A minibinder against methylmalonyl-CoA epimerase

A cysteine sat in a helix at one side of the binding site on methylmalonyl-CoA epimerase from Chloroflexota, next to a strand of mixed hydrophobic, polar and acidic residues. The structures and binding changes described here were computed, not observed in experiments.

Target: MFTHIDHIGIAVDDLDHVLNIYCGIFGLQVTYDESVPEQGTRAIFLSAPSGPDIELLVPLHEESPVGKFLAKRGPGMHHICYAVPNLTAAIEDCLAAGLQMIDTMPRIGAKGKRLAFVHPKAVGGTLIELYEAK

Starting binder: MEYILKKSYKEIVSIAKKFVKKYPSFELNEKNVEIGAKSITATLRKPTFQFAFFKKDEKTVQLNIYLFAIFKPKETLEKEAKYYLEEFLKL

Folding the sequences together gives this model.
């Protein structure tokens, strides 16, 4: 179904501090930084020379999904994103296996990628994002 | 700190290559954003800050400057970043 882990999403309440640590000490580089108004989120991708990216999720407002996550759970691990070659087929396979889906149809997210979320109860408590990557 | 530069991405990469020869404490890295995006990202980086160049269209590049205020005050890093930005724009 999936080919690799694309990124790990982290909800952030103190962006300066997180950038100081992840970039200043750990040596990751900012490689994408755009607001996604449809999601009420600023998405910042941090990259190492290899391996998955870190996606920092900064809420644009308190009513956004990430804003609500921060209010309820505080900052920290938000989701794991798996890359799939065919998102529609992956959604169909998950539904056929009886997995609860947040999204039963593809959406557009950061970097213009097609994506869908699997409900955390379906997979043991972690929010799973499926990204279409060819 | 965010800036819009009226230069093509190719011009920015050319300048960045000259810049790292003059200032070898910086490292130049490029990453293509593959899916759905026309943006190409180049960075000039040292431990205390990063210049990230995002292609916006054929004639413009957005520059974001990230300051990593670990051992120096943010204001000091801001002055250093502005100095190097001026040096970059001379090339």
């Amino acid at each position: 179904m999936f080919t690799h882990i694309d990124h790990i999403g982290i909800a952030v309440d103190d962006l300066d501090h997180v950038l100081n640590i992840y970039c200043g000490i750990f040596g990751l580089q900012v490689t994408y930084d755009e607001s996604v108004p449809e999601q009420g989120t600023r998405a910042i991708f941090l990259s190492a020379p290899s391996g998955p990216d870190i996606e920092l999720l900064v809420p644009l407002h308190e009513e956004s999904p990430v804003g609500k996550f921060l209010a309820k759970r505080g900052p920290g691990m938000h989701h794991i994103c798996y890359a799939v070659p065919n998102l529609t087929a992956a959604i169909e396979d998950c539904l056929a296996a009886g997995l609860q889906m947040i999204d039963t149809m593809p959406r557009i997210g950061a970097k213009g990628k097609r994506l869908a979320f699997v409900h955390p109860k379906a997979v043991g408590g972690t929010l799973i994002e499926l990204y279409e990557a060819k | 700190m965010e800036y819009i530069l009226k230069k093509s991405y190719k011009e920015i990469v050319s300048i960045a290559k000259k810049f790292v020869k003059k200032y070898p404490s910086f490292e130049l890295n490029e990453k293509n954003v593959e899916i759905g995006a026309k943006s190409i990202t180049a960075t000039l980086r040292k431990p205390t800050f990063q210049f990230a160049f995002f292609k916006k269209d054929e004639k413009t590049v957005q520059l974001n400057i990230y300051l990593f205020a670990i051992f120096k005050p943010k204001e000091t890093l801001e002055k250093e970043a502005k100095y190097y930005l001026e040096e970059f724009l001379k090339l």

The binder's sheet lay along target residues Q29 to E34, while a loop carrying binder F68 and I70 covered the helix around that cysteine, C23. Each round made several edits to the working design, the best so far, and was judged against it.

In round 1, I35V, F54M and F68M were predicted to be very detrimental to binding. Binder M68 still touched target C23 and G24, but traded L19 for N20. Binder M54 gave up target T31, and the shorter V35 met target K111 instead of K113. A flexible methionine may have covered the helix less well than a ring, though no edit was tested alone.

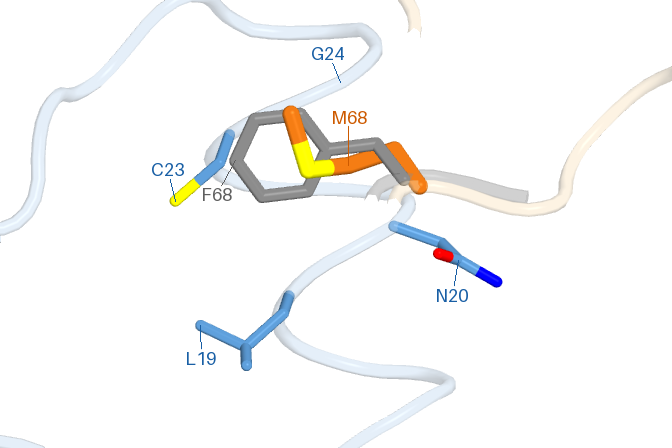
F68M near target L19, N20, C23 and G24, with the old side chain gray, the new one orange and target residues blue. These views use one predicted model apiece and draw its polar contacts as dashes; the description keeps to bonds found in a majority of the models.

In round 2, V33T, Y66L and F68M lowered the computed affinity sharply. The model could not place this binder reliably, so its contacts were unknown. Leucine lacks the hydroxyl with which binder Y66 could hydrogen-bond to target D33, and two aromatic rings were removed at once.

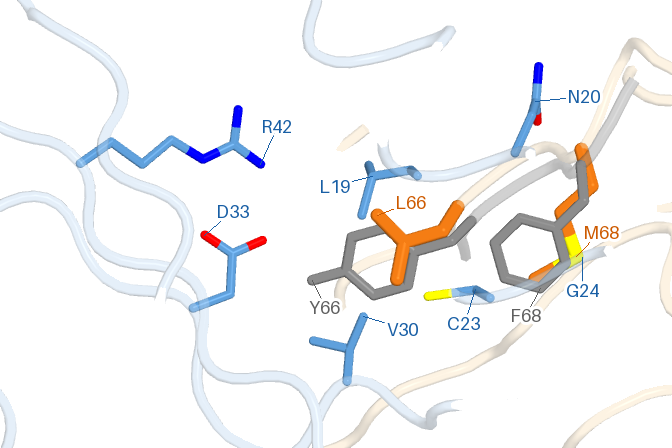
F68M and Y66L near target L19, C23, V30 and D33.

In round 3, the binder with T48S and Q62R was predicted to outbind the working design, and replaced it. Neither old residue had held a lasting contact, nor did S48. Binder R62, however, reached from its strand to form a salt bridge with target E34 and a hydrogen bond to the backbone of D33. A long, positive side chain suited this acidic stretch and probably explained the gain.

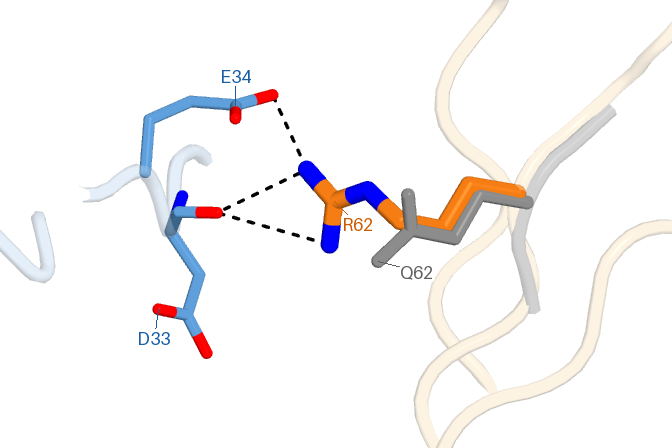
Q62R near target D33 and E34.

In round 4, the modelled outcome of N29T, K31L and R62W was a loss. Binder L31 kept contact with target T31 but could not replace the lysine's salt bridge to D53. Binder W62 only grazed target E34, which also lost its bridge to binder K56. Position 29 stayed marginal, so the missing charge pairs were the likely cost.

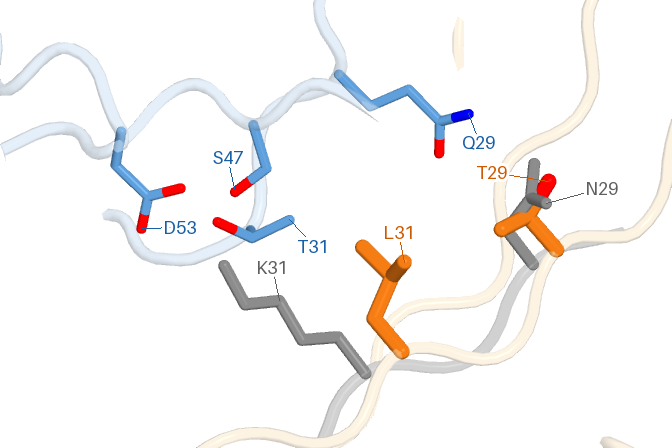
K31L and N29T near target Q29, T31, S47 and D53.

In round 5, E27R, F54V and I70F left the predicted interface much less stable. Binder V54 no longer covered target T31, Y32 and D33, perhaps being too short. In the loop, the bulkier F70 kept target I25 but exchanged N20 and G24 for I21. Binder R27 found no regular partner.

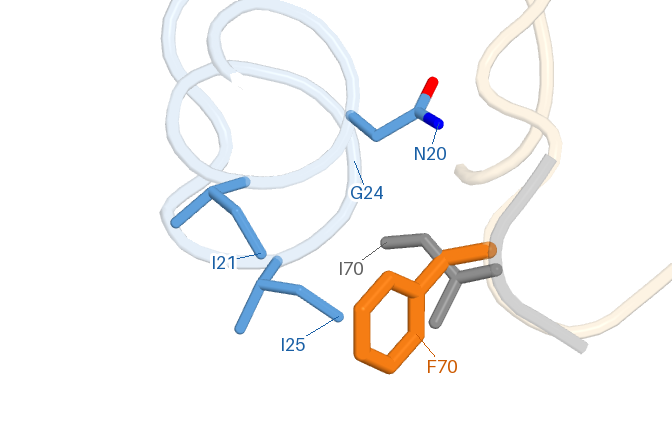
I70F near target N20, I21, G24 and I25.

In round 6, N32E, E34N and F54M were beneficial for predicted binding and were carried forward. Binder N34 gave up the glutamate's salt bridge to target K113, but hydrogen-bonded to Y131 through both backbone and side chain. Binder M54 lay against target Y32 and D33, binder V33 gained target T31 and Y32, and binder E32 stayed clear. The bonds to Y131 may have driven the gain. F54M had also appeared in round 1, so it was evidently tolerable in other company.

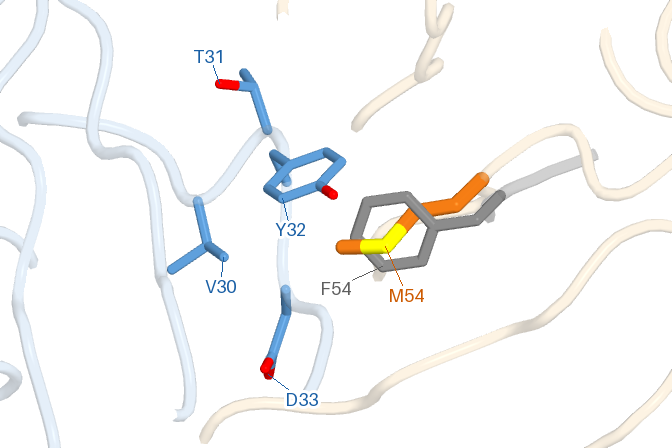
F54M near target T31, Y32 and D33.

In round 7, V33N, L44K and F68Y brought a steep decline in computed affinity. Binder N33 lost the valine's contacts with target T31, Y32 and F45, and neighbouring N34 let go of Y131. Binder Y68 touched the same helix residues as phenylalanine had, and position 44 remained off the interface. Suspicion therefore fell on placing a polar amide against a largely hydrophobic patch.

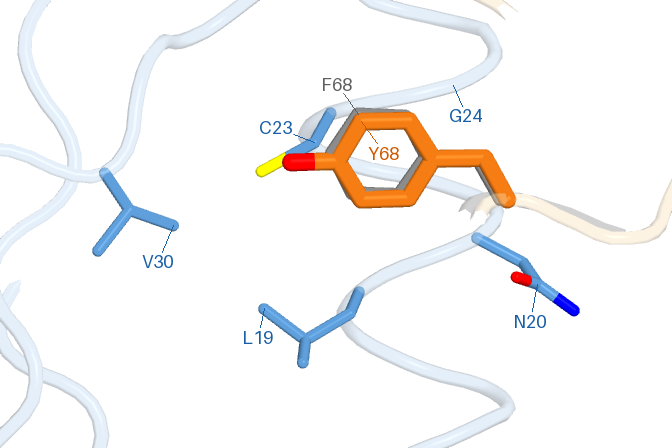
F68Y near target L19, C23 and G24.

In round 8, the binder with E2K, K46R and A52L was predicted to underperform badly. Binder A52 had only brushed target V30, whereas L52 pressed against V30, T31 and Y32. Meanwhile binder V33 lost target F45, and N34 lost its side-chain bond to Y131, so the added bulk may have displaced its neighbours. Binder K2 came near the similarly charged target R42, and R46 made no lasting contact.

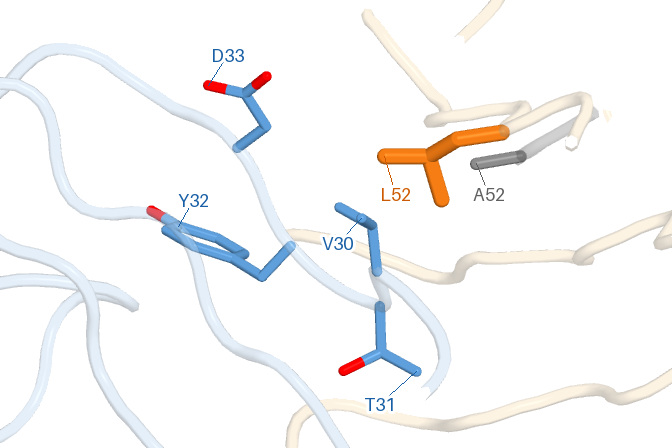
A52L near target V30, T31 and Y32.

In round 9, E2K, E27Q and F68Y gave a predicted gain, and this became the working design. Binder Y68 kept a ring against target L19, C23 and G24 and added N20, while binder A37 gained a backbone hydrogen bond with target K111. Binder Q27 drew away from target Q29, and K2 again sat near target R42. No single edit could be credited, but F68Y and E2K now looked unlikely to have caused the losses in rounds 7 and 8 on their own.

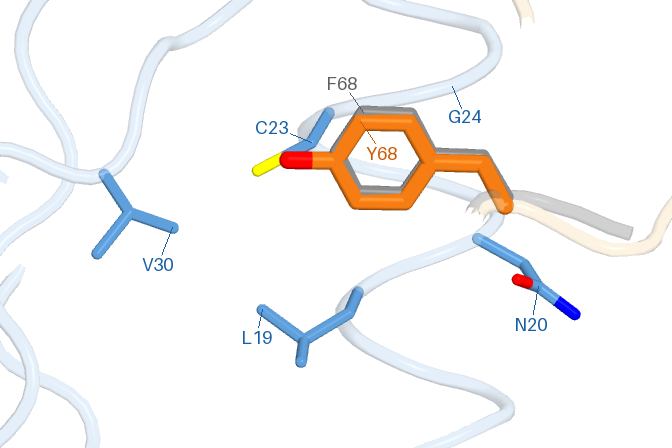
F68Y near target L19, N20, C23 and G24.

In round 10, N34S, N64H and A69Q made the modelled interface far less stable. Binder S34 kept the backbone bond to target Y131, but its side chain bonded to D6 instead. Binder H64 gained a hydrogen bond to target D33, and Q69 kept the backbone bond to N20. However, binder G36 and A37 lost their bonds to target Y131 and K111, and that loosened loop may have outweighed the additions.

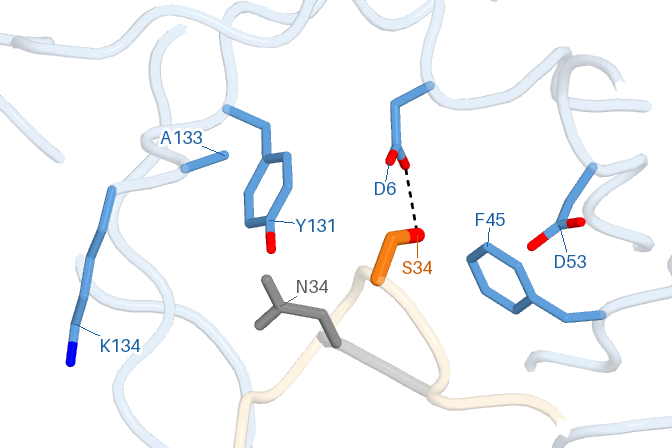
N34S near target D6 and Y131.

In round 11, R45K and Y68F were roughly neutral for predicted binding and were not kept. Binder R45 had hydrogen-bonded to the backbone of target C23, G27 and L28, whereas lysine kept only the C23 bond while lying against C23 and Q29. Binder F68 lost target N20. Apparently either positive residue could serve at 45, and the tyrosine hydroxyl at 68 was dispensable.

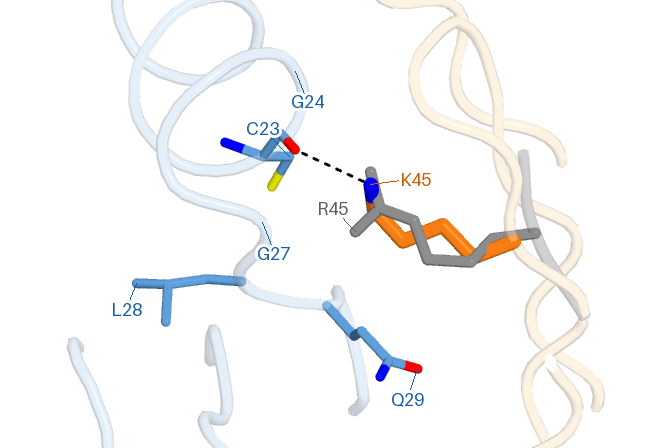
R45K near target C23, G27, L28 and Q29.

In round 12, T41V and Y68M cut the computed affinity severely. Valine resembles threonine in shape but has no hydroxyl, so binder V41 touched target T31 without bonding to its backbone. Binder M68 lost target L19, as in round 1, and the salt bridge from binder K31 to target D53 also broke. Either edit could have been responsible.

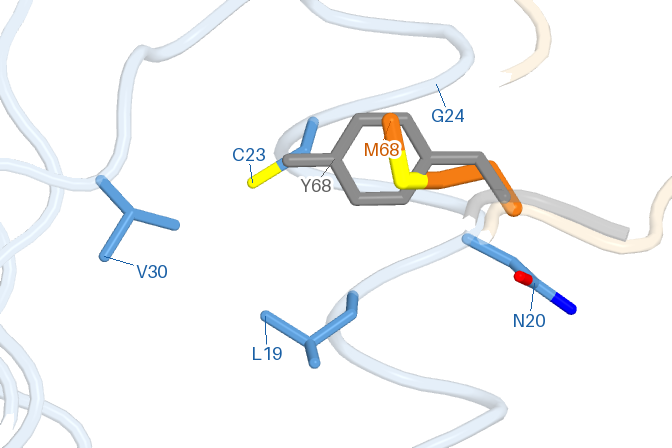
Y68M near target L19, N20, C23 and G24.

In round 13, the binder with K38E, A69G and I70V was predicted to fall far short of the working design. The smaller binder V70 lost target G24, and Y68 lost N20. Binder G69 kept its backbone bond to N20, though glycine may have made the loop floppier. Binder E38 lost the lysine's faint contact with target K134. A salt bridge from binder K74 to target D16 evidently did not compensate.

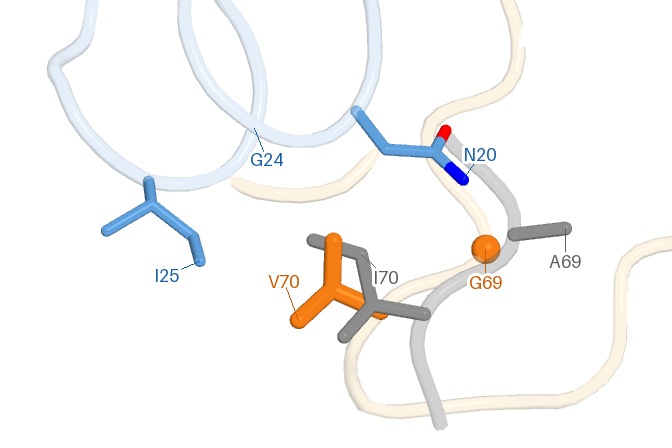
I70V and A69G near target N20, G24 and I25.

In round 14, the modelled result of I35V and Q50E was a loss. Binder V35 still touched target Y32 and F45, and E50 kept the glutamine's contacts with Q29 and V30, so these contacts explained little. Elsewhere, binder A37 lost target K111 and Y68 lost N20. A smaller hydrophobic surface or a new charge at the interface might have been the cause.

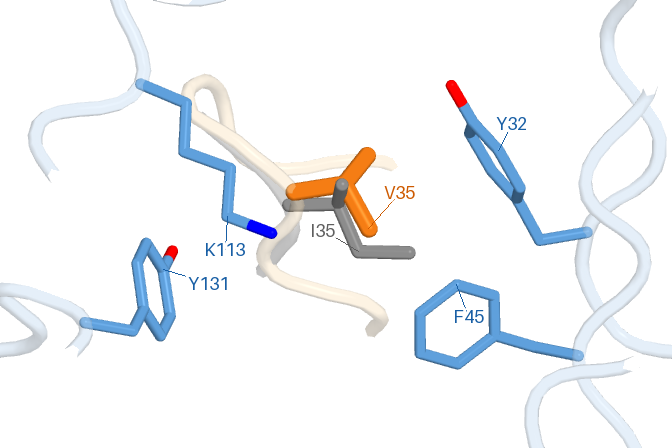
I35V near target Y32 and F45.

In round 15, G36A, R62H and Y68R were predicted to destabilize the interface greatly. No trustworthy arrangement emerged, leaving any explanation tentative. The edits added bulk where binder G36 had bonded to target Y131, shortened the side chain that reached target E34, and replaced the ring over target L19 with a charged group.

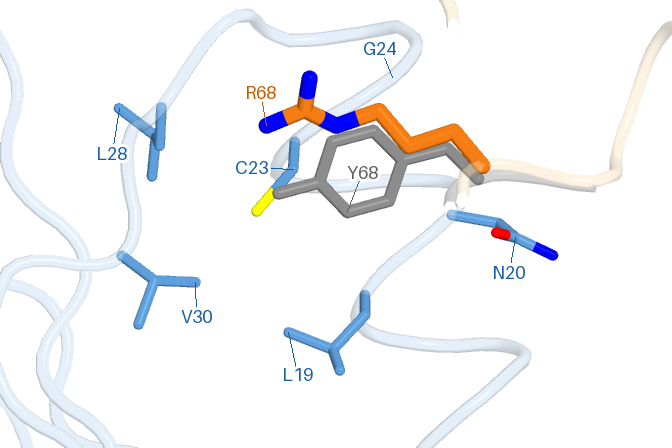
Y68R near target L19, N20, C23 and G24.

In round 16, R45V, Q50V and M54F were strongly detrimental to predicted binding. Valine side chains cannot hydrogen-bond, and binder V45 lost the target backbone at C23, G27 and L28, while V50 lost Q29 and V30. Binder F54 touched target T31 and Y32 and had served in earlier working designs, making the valines the likelier cause.

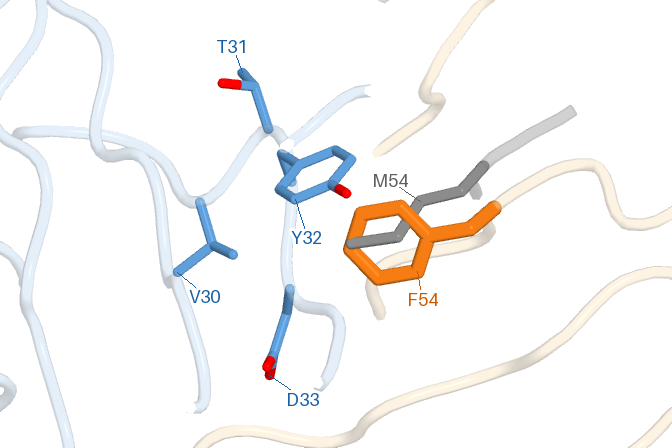
M54F near target T31 and Y32.

In round 17, T43Y, M54K and I70S sent the computed affinity far below the working design's. The binder's placement was too uncertain to read contacts from. Binder T43 had hydrogen-bonded to target Q29, where tyrosine may have been too large, and the other edits put polar groups where hydrophobic ones had met target Y32 and I25.

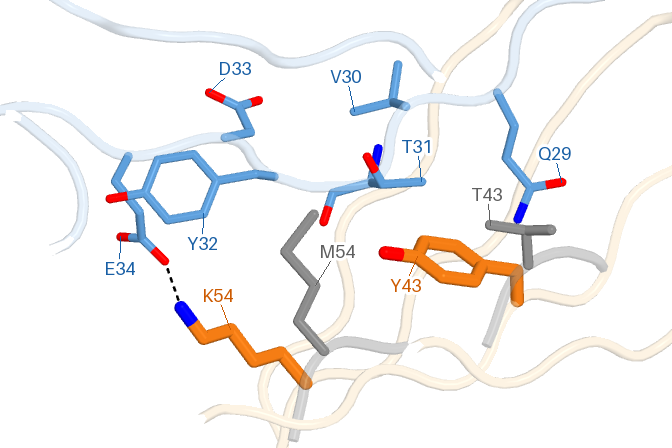
T43Y and M54K near target Q29, T31 and Y32.

The best design overall came from round 9 and carried E2K, E27Q, N32E, E34N, T48S, F54M, Q62R and F68Y. It was predicted to bind far better than the start, with a confidently modelled interface.

Final binder: MKYILKKSYKEIVSIAKKFVKKYPSFQLNEKEVNIGAKSITATLRKPSFQFAFMKKDEKTVRLNIYLYAIFKPKETLEKEAKYYLEEFLKL

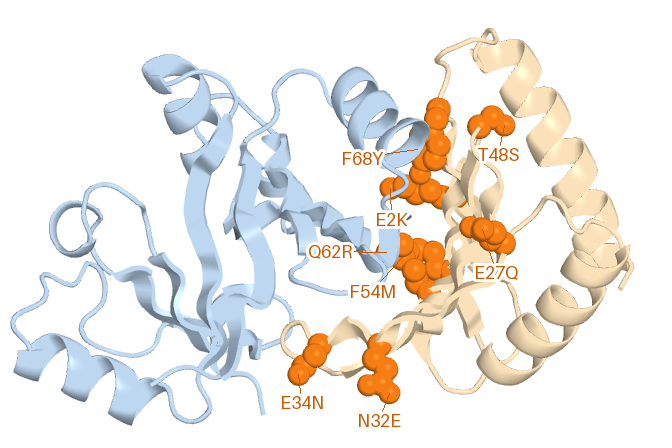
The final complex, with the target pale blue, the binder pale orange and side chains that differ from the start as orange spheres.

Bearing in mind that edits always came in groups, the predictions favored an aromatic ring at binder position 68 and isoleucine at 70 over the target helix. Around target Y32, they favored hydrophobic binder V33 and I35, methionine or phenylalanine at 54, and a small residue at 52. Positive binder residues at 31, 56 and 62 matched target D53 and E34. Hydrogen bonds came from binder T41, T43, Q50 and Y66 along the target strand, arginine or lysine at 45 to the backbone of target C23, and binder N34, G36 and A37 to target Y131 and K111.

The predictions argued against losing the ring at 68, resizing 70, making 33 polar, crowding 52, or replacing the charged and hydrogen-bonding side chains with hydrophobic ones. New contacts tended not to pay when established ones loosened elsewhere.